Biochemist: The target is a SUI1 domain-containing protein from Monilinia: MLPPIKMEQVENLKTVDPFADAGDVDLKSTNKIHIRSQQVSGPTKRDKEGNVKPRLVTTISGLPDRFDKKKILQFIKKKLACAGTIINDETWGEVIQLQGDLREEVQDFVSDRNGLELSRDLIVLH

The starting antibody Fv, numbered sequentially along each chain, is: VH: EVQLVESGGGLVQPGGSLRLSCAASGFTITDAEMHWVRQAPGKGLEWVASIYVGSGETYYADSVKGRFTISADTSKNTAYLQMNSLRAEDTAVYYCARVDEDLAGAIDYWGQGTLVTVSS VL: DIQMTQSPSSLSASVGDRVTITCRASQSSFGAVAWYQQKPGKAPKLLIYSTNTLESGVPSRFSGSRSGTDFTLTISSLQPEDFATYYCQQHNFGVLTFGQGTKVEIK

Folding the sequences together gives this model.
């Protein structure tokens, strides 16, 4: 079981929409869904050859409040066979964190007719 | 080192039963997603059954529902496939497999396989 | 039900050739695809997971890609040890779906 990663220590959250501090808010900029993959500190895994395997997570922030992030997390965990958790962020609120680099899978889930049906225009893939 | 070792295959008549075992080492199966995948002679891979060991949830291919039961014994670090009412079309090499939560549903370790032959 | 239709079922190629194998999902899904290599009498071996990520120890001549519901395994320059059968696989809520396999044979 992988521990949850605190979002305050993840540099990707500090690179959110540059318009956040300007006082003028572009509705597209404030409504973006950010999907990031990053290497994180913590216990490392070793591959079949004994080499250190990087620990990667995928975070999903900015999902509209109408979505139940806990239900979305459970759906993704079962569908993709991945570990994950909800973390709380001062800026983004509840953020979904998944083990591994699942950016393309999450993008497809967010935008697909059988998923969240959100426009791909709302997605920023980092 | 992770290993999966299947056992329990053999020759059985139609209508008979066998229990396959998959002994795991190098990890604990307590929270693992374990699968059985079979391969008939000269044919492709066919998924048979899975268990989320932590929750006990199980899933079965339509071709085996009601006849096969997947289970696990965490104290023995072993998964099982109870196969009842065997048919000729169940003849195959049966692989035990682990789905790794880091690999988005991929199987990272396979056993060597155990042959089940169902023949009059 | 999501089906994985793998093509071709077999192909003949020479050492050095570029080989492309395709799996098509019957409908859109959010699932990643894994690719396996299997040699006679052996269990399958994982080559690629998460659609395009090489498993450790797999040569860089192997690559994976996706376009919509089409997933592709490419061997950029076929080597003698690559003559084998290849399978794609997707996971969906604890259920695995395999393509029917592609046998790569020496020409």
């Amino acid at each position: 079981m992988l521990p949850p990663i605190k979002m305050e220590q993840v540099e990707n959250l500090k690179t959110v929409d540059p318009f956040a501090d300007a006082g003028d808010v572009d509705l597209k900029s404030t409504n973006k869904i950010h999907i990031r993959s990053q290497q994180v500190s913590g216990p490392t895994k070793r591959d079949k050859e004994g080499n250190v395997k990087p620990r990667l997570v995928t975070t999903i922030s900015g999902l509209p409040d109408r979505f139940d992030k806990k239900k979305i997390l459970q759906f993704i965990k079962k569908k993709l066979a991945c570990a994950g958790t909800i973390i709380n962020d001062e800026t983004w609120g509840e953020v979904i964190q998944l083990q591994g680099d699942l950016r393309e899978e999450v993008q497809d889930f967010v935008s697909d007719r059988n998923g969240l049906e959100l426009s791909r225009d709302l997605i920023v893939l980092h | 080192e992770v290993q999966l070792v299947e056992s329990g295959g053999g020759l059985v008549q139609p209508g008979g039963s066998l229990r396959l075992s998959c002994a795991a080492s190098g990890f604990t199966i307590t929270d693992a997603e374990m699968h059985w995948v079979r391969q008939a002679p000269g044919k492709g891979l066919e998924w048979v059954a899975s268990i989320y060991v932590g929750s006990g949830e199980t899933y079965y291919a339509d071709s085996v529902k009601g006849r096969f039961t997947i289970s696990a014994d965490t104290s023995k670090n072993t998964a099982y496939l109870q196969m009842n009412s065997l048919r000729a079309e169940d003849t195959a090499v049966y692989y035990c497999a682990r789905v790794d939560e880091d690999l988005a549903g991929a199987i990272d370790y396979w056993g060597q396989g155990t042959l089940v032959t169902v023949s009059s | 039900d999501i089906q994985m239709t793998q093509s071709p079922s077999s192909l003949s190629a020479s050492v050095g050739d570029r080989v492309t194998i395709t799996c098509r999902a019957s409908q859109s899904s959010f699932g990643a695809v894994a690719w396996y290599q299997q040699k006679p009498g052996k269990a399958p071996k994982l080559l690629i997971y998460s659609t395009n990520t090489l498993e450790s120890g797999v040569p860089s001549r192997f690559s994976g890609s996706r376009s919509g519901t089409d997933f592709t395994l490419t061997i950029s320059s076929l080597q003698p040890e690559d003559f084998a059968t290849y399978y794609c696989q997707q996971h969906n809520f604890g259920v695995l779906t395999f393509g029917q396999g592609t046998k790569v044979e020496i020409k």

Structural biologist: All structures and outcomes here are computed rather than measured, so real binding may differ.

Biochemist: In CDR-L3, VL H91 hydrogen-bonds to the target's K79 backbone and rests against A81. Is the H91->N variant predicted to be the better binder?

Structural biologist: No, predicted far worse, with no reliable placement on the target. Asparagine can hydrogen-bond, but may lack the ring's reach and packing surface.

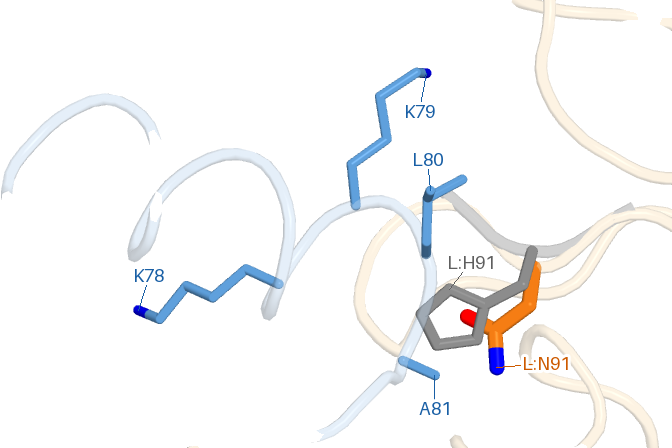
VL H91->N overlaid on the earlier pose near target K79 and A81, with the old side chain gray, the new orange and target residues blue. These views use one predicted model apiece and draw its polar contacts as dashes; the text follows the consensus of the predictions, so the two can differ.

Biochemist: VH D102 salt-bridges to target K45 and touches Q99, while VL N92 hydrogen-bonds to target K79. Do VH D102->T and VL N92->V weaken predicted binding?

Structural biologist: Yes, a weaker binder is predicted, and its pose is uncertain. Both mutations remove a partner for a lysine, so either could be responsible.

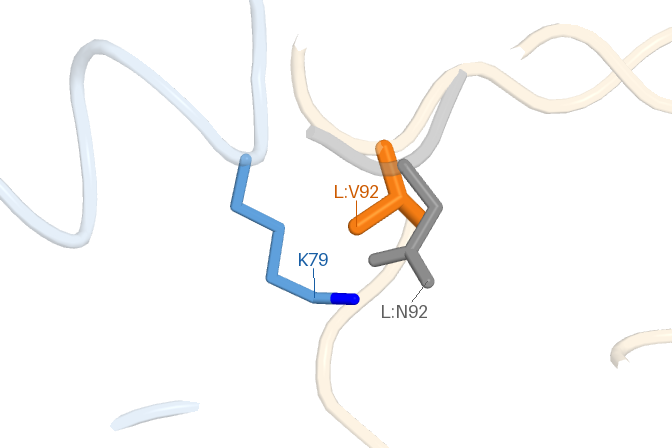
VL N92->V overlaid on the earlier pose beside target K79.

Biochemist: VH D100 grazes target K45, K53 and A81. VL F30 lies against target F75, K79, F109 and their neighbors, and VL S56 hydrogen-bonds to target D47. Is a variant with VH D100->N, VL F30->L and VL S56->N expected to bind worse than the current lead?

Structural biologist: Yes, far worse, with no trustworthy pose. Leucine may fill that broad patch less well than phenylalanine, but the mutations aren't separated.

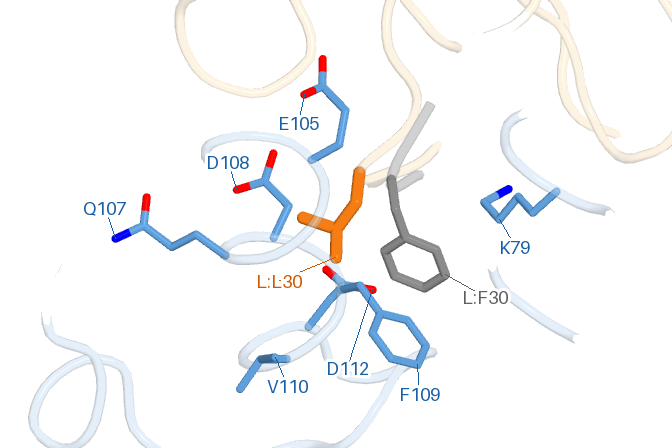
VL F30->L overlaid on the earlier pose near target K79, D108, F109 and D112.

Biochemist: I only have budget for improvements. VH E101 touches target C82 and A83, VL S29 has no lasting contact, and VL N92 bonds to target K79. Does combining VH E101->D, VL S29->T and VL N92->D qualify?

Structural biologist: It qualifies; predicted binding rises sharply, and this becomes the current lead. VH D101 keeps that packing, adding a salt bridge to target K45 and a backbone hydrogen bond with A83. VL T29 hydrogen-bonds to target K79, and VL D92 salt-bridges to it. Pairing these lysines with acids plausibly helps, though no mutation can claim the gain alone.

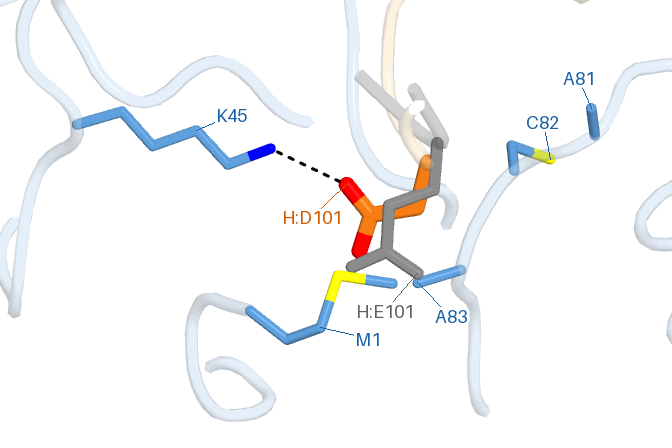
VH E101->D with target K45, C82 and A83.

Biochemist: VL A32 touches target E105, VL H91 holds the target's K79 backbone, and VL F93 nestles against target F75, K78 and K79. Is the VL A32->V, H91->D, F93->L variant predicted to be better?

Structural biologist: No, predicted far worse, and it finds no dependable pose. Losing both rings probably undermines packing around target K79, though the bulkier valine could contribute.

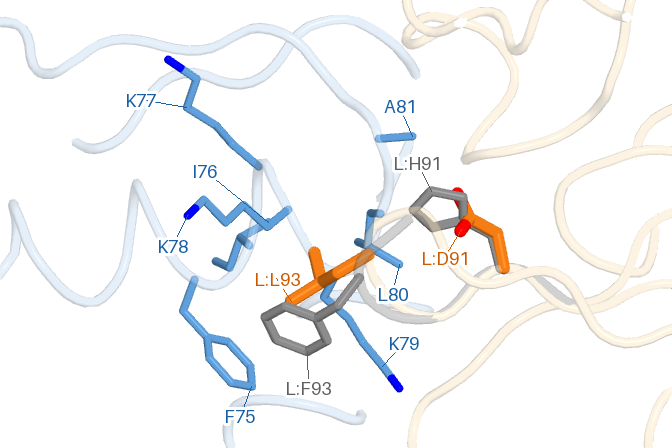
VL F93->L and H91->D overlaid on the earlier pose near target F75, K78, K79 and A81.

Biochemist: In CDR-L2, VL E55 salt-bridges to target K48. Might E55->D make a weaker binder?

Structural biologist: Not weaker; predicted stronger, in fact, so it joins the lead. VL D55 keeps the bridge and now packs against K48. VH D102 also gains a salt bridge to target K53, and VL S56 a hydrogen bond to target E49. The shorter acid may let this target loop settle closer.

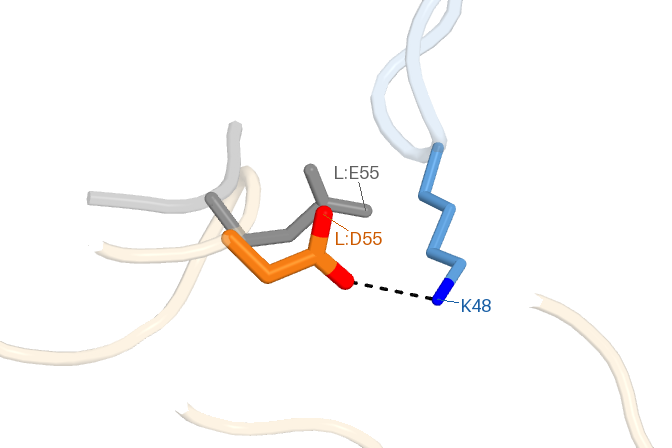
VL E55->D beside target K48.

Biochemist: VH Y52 hydrogen-bonds to the target's K78 backbone, and VL S50 to target E105. Are VH Y52->D and VL S50->T together expected to be worse than the current lead?

Structural biologist: No, they are predicted better, and both carry forward. VH D52 has no persistent contact, while VL T50 packs against target E105, perhaps helped by its extra methyl. With those hydrogen bonds gone, the contacts don't readily explain the gain.

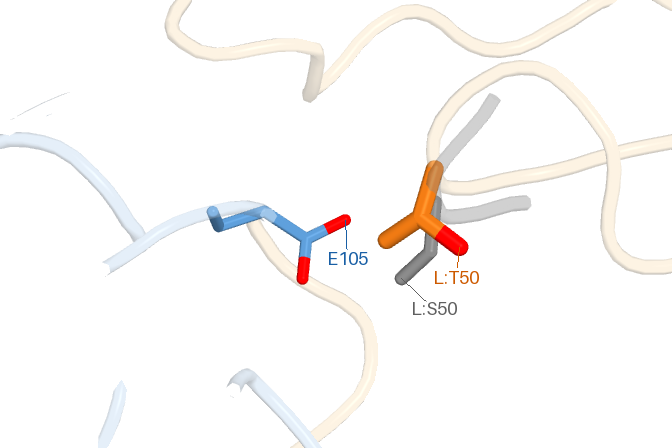
VL S50->T beside target E105.

Biochemist: VL F30 covers the target's F75 and F109 patch, and VL H91 meets target K79 and A81. Does F30->G with H91->N earn a place in my budget?

Structural biologist: It doesn't; predicted binding drops steeply. Both new residues only skim the target around K79 and L80. Despite a new backbone bond from VL F93 to target K79, packing on target A83, Q99 and E105 is lost. H91->N already fares badly alone, so glycine's share is unclear.

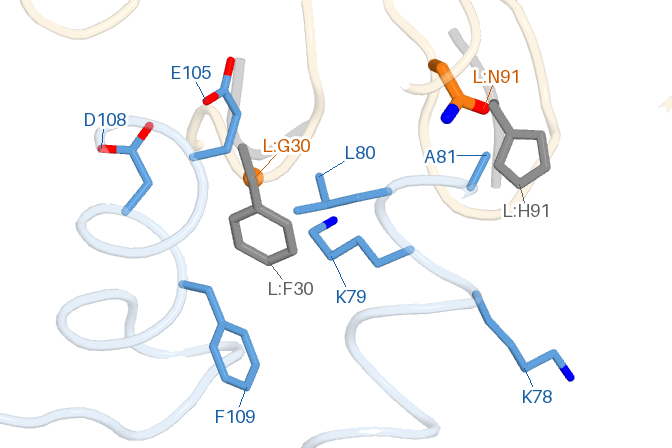
VL F30->G and H91->N near target K79, L80, A81 and F109.

Biochemist: VL G94, in CDR-L3, just brushes target K78. Is G94->D predicted to bind better?

Structural biologist: No, predicted far worse. The aspartate does salt-bridge to K78, but VH D101 loses its packing on target A83, and VL D55 on target K48. The loop may need glycine's flexibility or small size to seat the antibody.

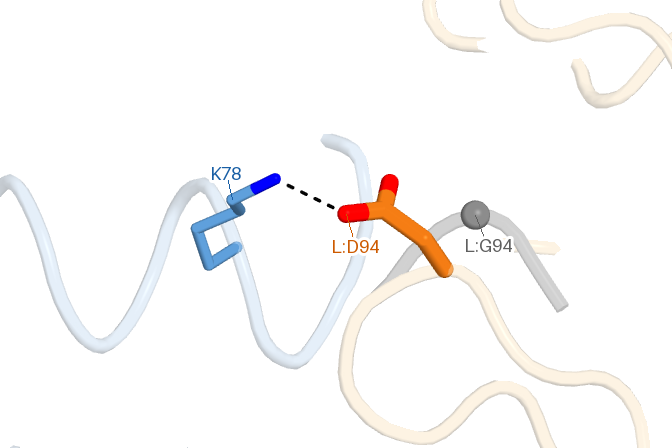
VL G94->D beside target K78.

Biochemist: In CDR-H3, VH A104 lightly touches target L80 and L102, and VH Y109 leans on target K48. Would A104->L with Y109->R weaken binding?

Structural biologist: Yes, it is predicted weaker. VH L104 packs against target L102 and E105, and VH R109 and V2 bond to the target's K48 backbone. However, VH D100 loses its salt bridge to target K45, and packing on target Q99 and K48 is lost. Added bulk may shift the loop, or arginine may sit poorly beside lysine.

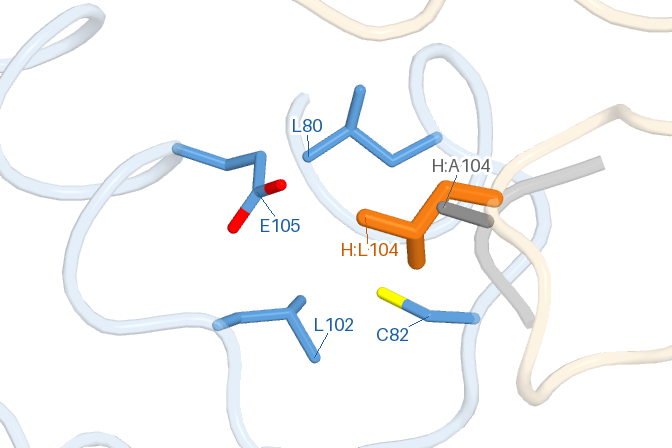
VH A104->L among target L80, C82, L102 and E105.

Biochemist: VH D101 bridges to target K45 and touches A83. Is D101->F expected to be worse than the current lead?

Structural biologist: No, it is predicted about equivalent, so the lead keeps aspartate. The ring lies against target A81 and C82, and that packing may offset the lost salt bridge.

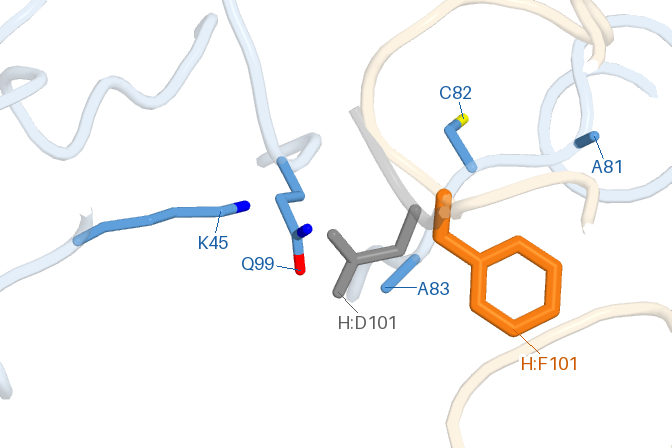
VH D101->F near target K45, A81, C82 and A83.

Biochemist: VH G105 sits loosely by target L80 and A81, VL S56 hydrogen-bonds to target D47 and E49, and VL D92 pairs with target K79. Are VH G105->S, VL S56->Q and VL D92->T worth funding together?

Structural biologist: They aren't; predicted binding falls greatly, and no convincing pose emerges. Crowding or the lost charge could explain it, but neither is isolated.

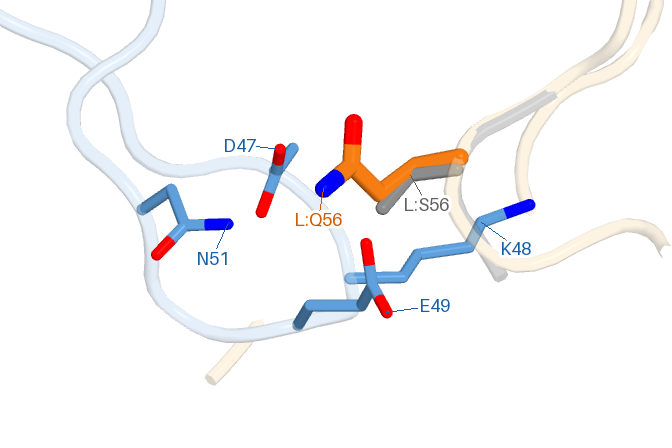
VL S56->Q overlaid on the earlier pose near target D47, K48 and E49.

Biochemist: VH A104 grazes target L80 and L102. VL S28 hydrogen-bonds to target K79, D112 and N114, and VL N52 brushes target E104. Is the VH A104->V, VL S28->E, VL N52->L variant predicted to be better?

Structural biologist: No, predicted far worse. VH V104 packs against target L80, C82 and L102, but VL E28 hardly reaches target D112 and VL L52 makes no stable contact. VH D100 and D101 both lose their bridges to target K45. Glutamate may be repelled by D112, and extra bulk at VH 104 may again displace CDR-H3.

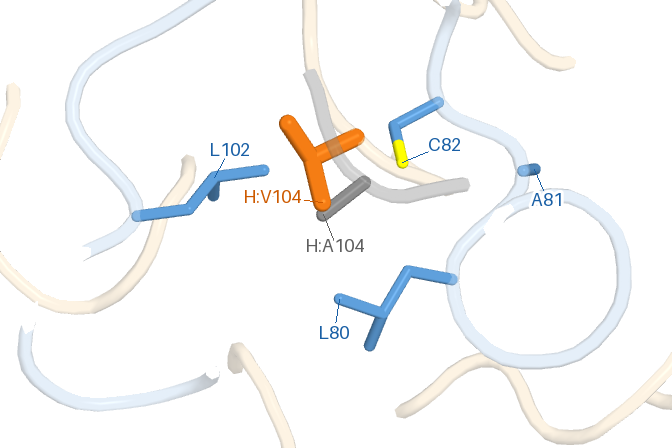
VH A104->V among target L80, C82 and L102.

Biochemist: VH D101 pairs with target K45, VL Q27 has no regular contact, and VL S56 bonds to target D47 and E49. Do VH D101->N, VL Q27->R and VL S56->R make a weaker binder?

Structural biologist: Yes, much weaker in the prediction. VH N101 contacts target C82 and A83 but lacks the K45 bridge, and VL R27 stays unengaged. VL R56 salt-bridges to target D47, yet the serine's bond to E49 goes, as does VL D55's packing on target K48. Since phenylalanine is tolerated at VH 101, lost charge alone seems an incomplete explanation.

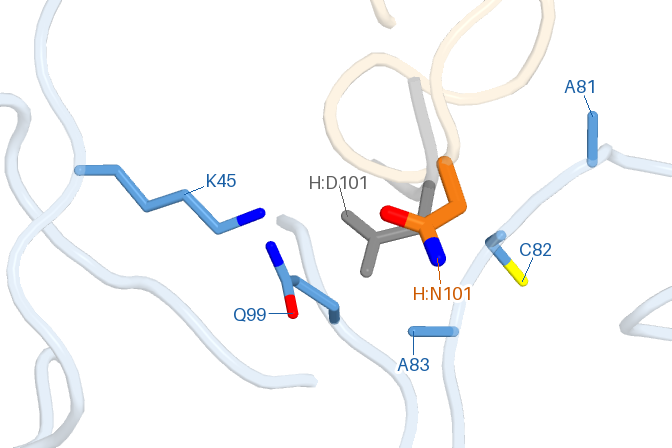
VH D101->N near target K45, C82 and A83.

Biochemist: Which design is best overall, and what does this target want?

Structural biologist: The best carries VH Y52->D and E101->D with VL S29->T, S50->T, E55->D and N92->D. It is predicted to bind far better than the start, with a confidently modelled interface: VH: EVQLVESGGGLVQPGGSLRLSCAASGFTITDAEMHWVRQAPGKGLEWVASIDVGSGETYYADSVKGRFTISADTSKNTAYLQMNSLRAEDTAVYYCARVDDDLAGAIDYWGQGTLVTVSS VL: DIQMTQSPSSLSASVGDRVTITCRASQSTFGAVAWYQQKPGKAPKLLIYTTNTLDSGVPSRFSGSRSGTDFTLTISSLQPEDFATYYCQQHDFGVLTFGQGTKVEIK

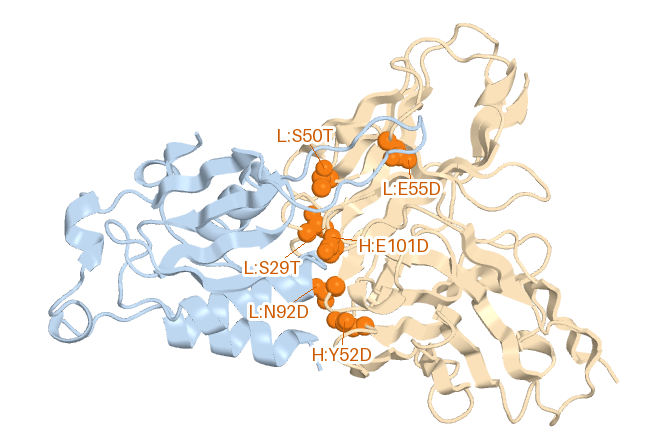
The final complex, with the target pale blue, the binder pale orange and side chains that differ from the start as orange spheres.

Structural biologist: The predictions favor acids facing the target's lysines: VH D100 and D101 at K45, VH D102 at K53, VH E57 at K78, VL D92 at K79 and VL D55 at K48. Aspartate beats glutamate at VL 55, while VH 101 also accepts an aromatic ring. In the opposite polarity, VL R66 pairs with target D108.

They also favor rings at VL F30, H91 and F93 around target F75 to A81 and F109, and VH Y109 against target K48. Small hydroxyl residues suit VL 28, 50 and 56, which face acidic target residues.

The clearest things to avoid are VL H91->N and G94->D, each predicted far worse alone. Enlarging VH A104, VH G105, VL S28 or VL S56 also looks unfavorable, though only in combinations. A new salt bridge or hydrophobic contact is not expected to help if it loosens the rest of the interface.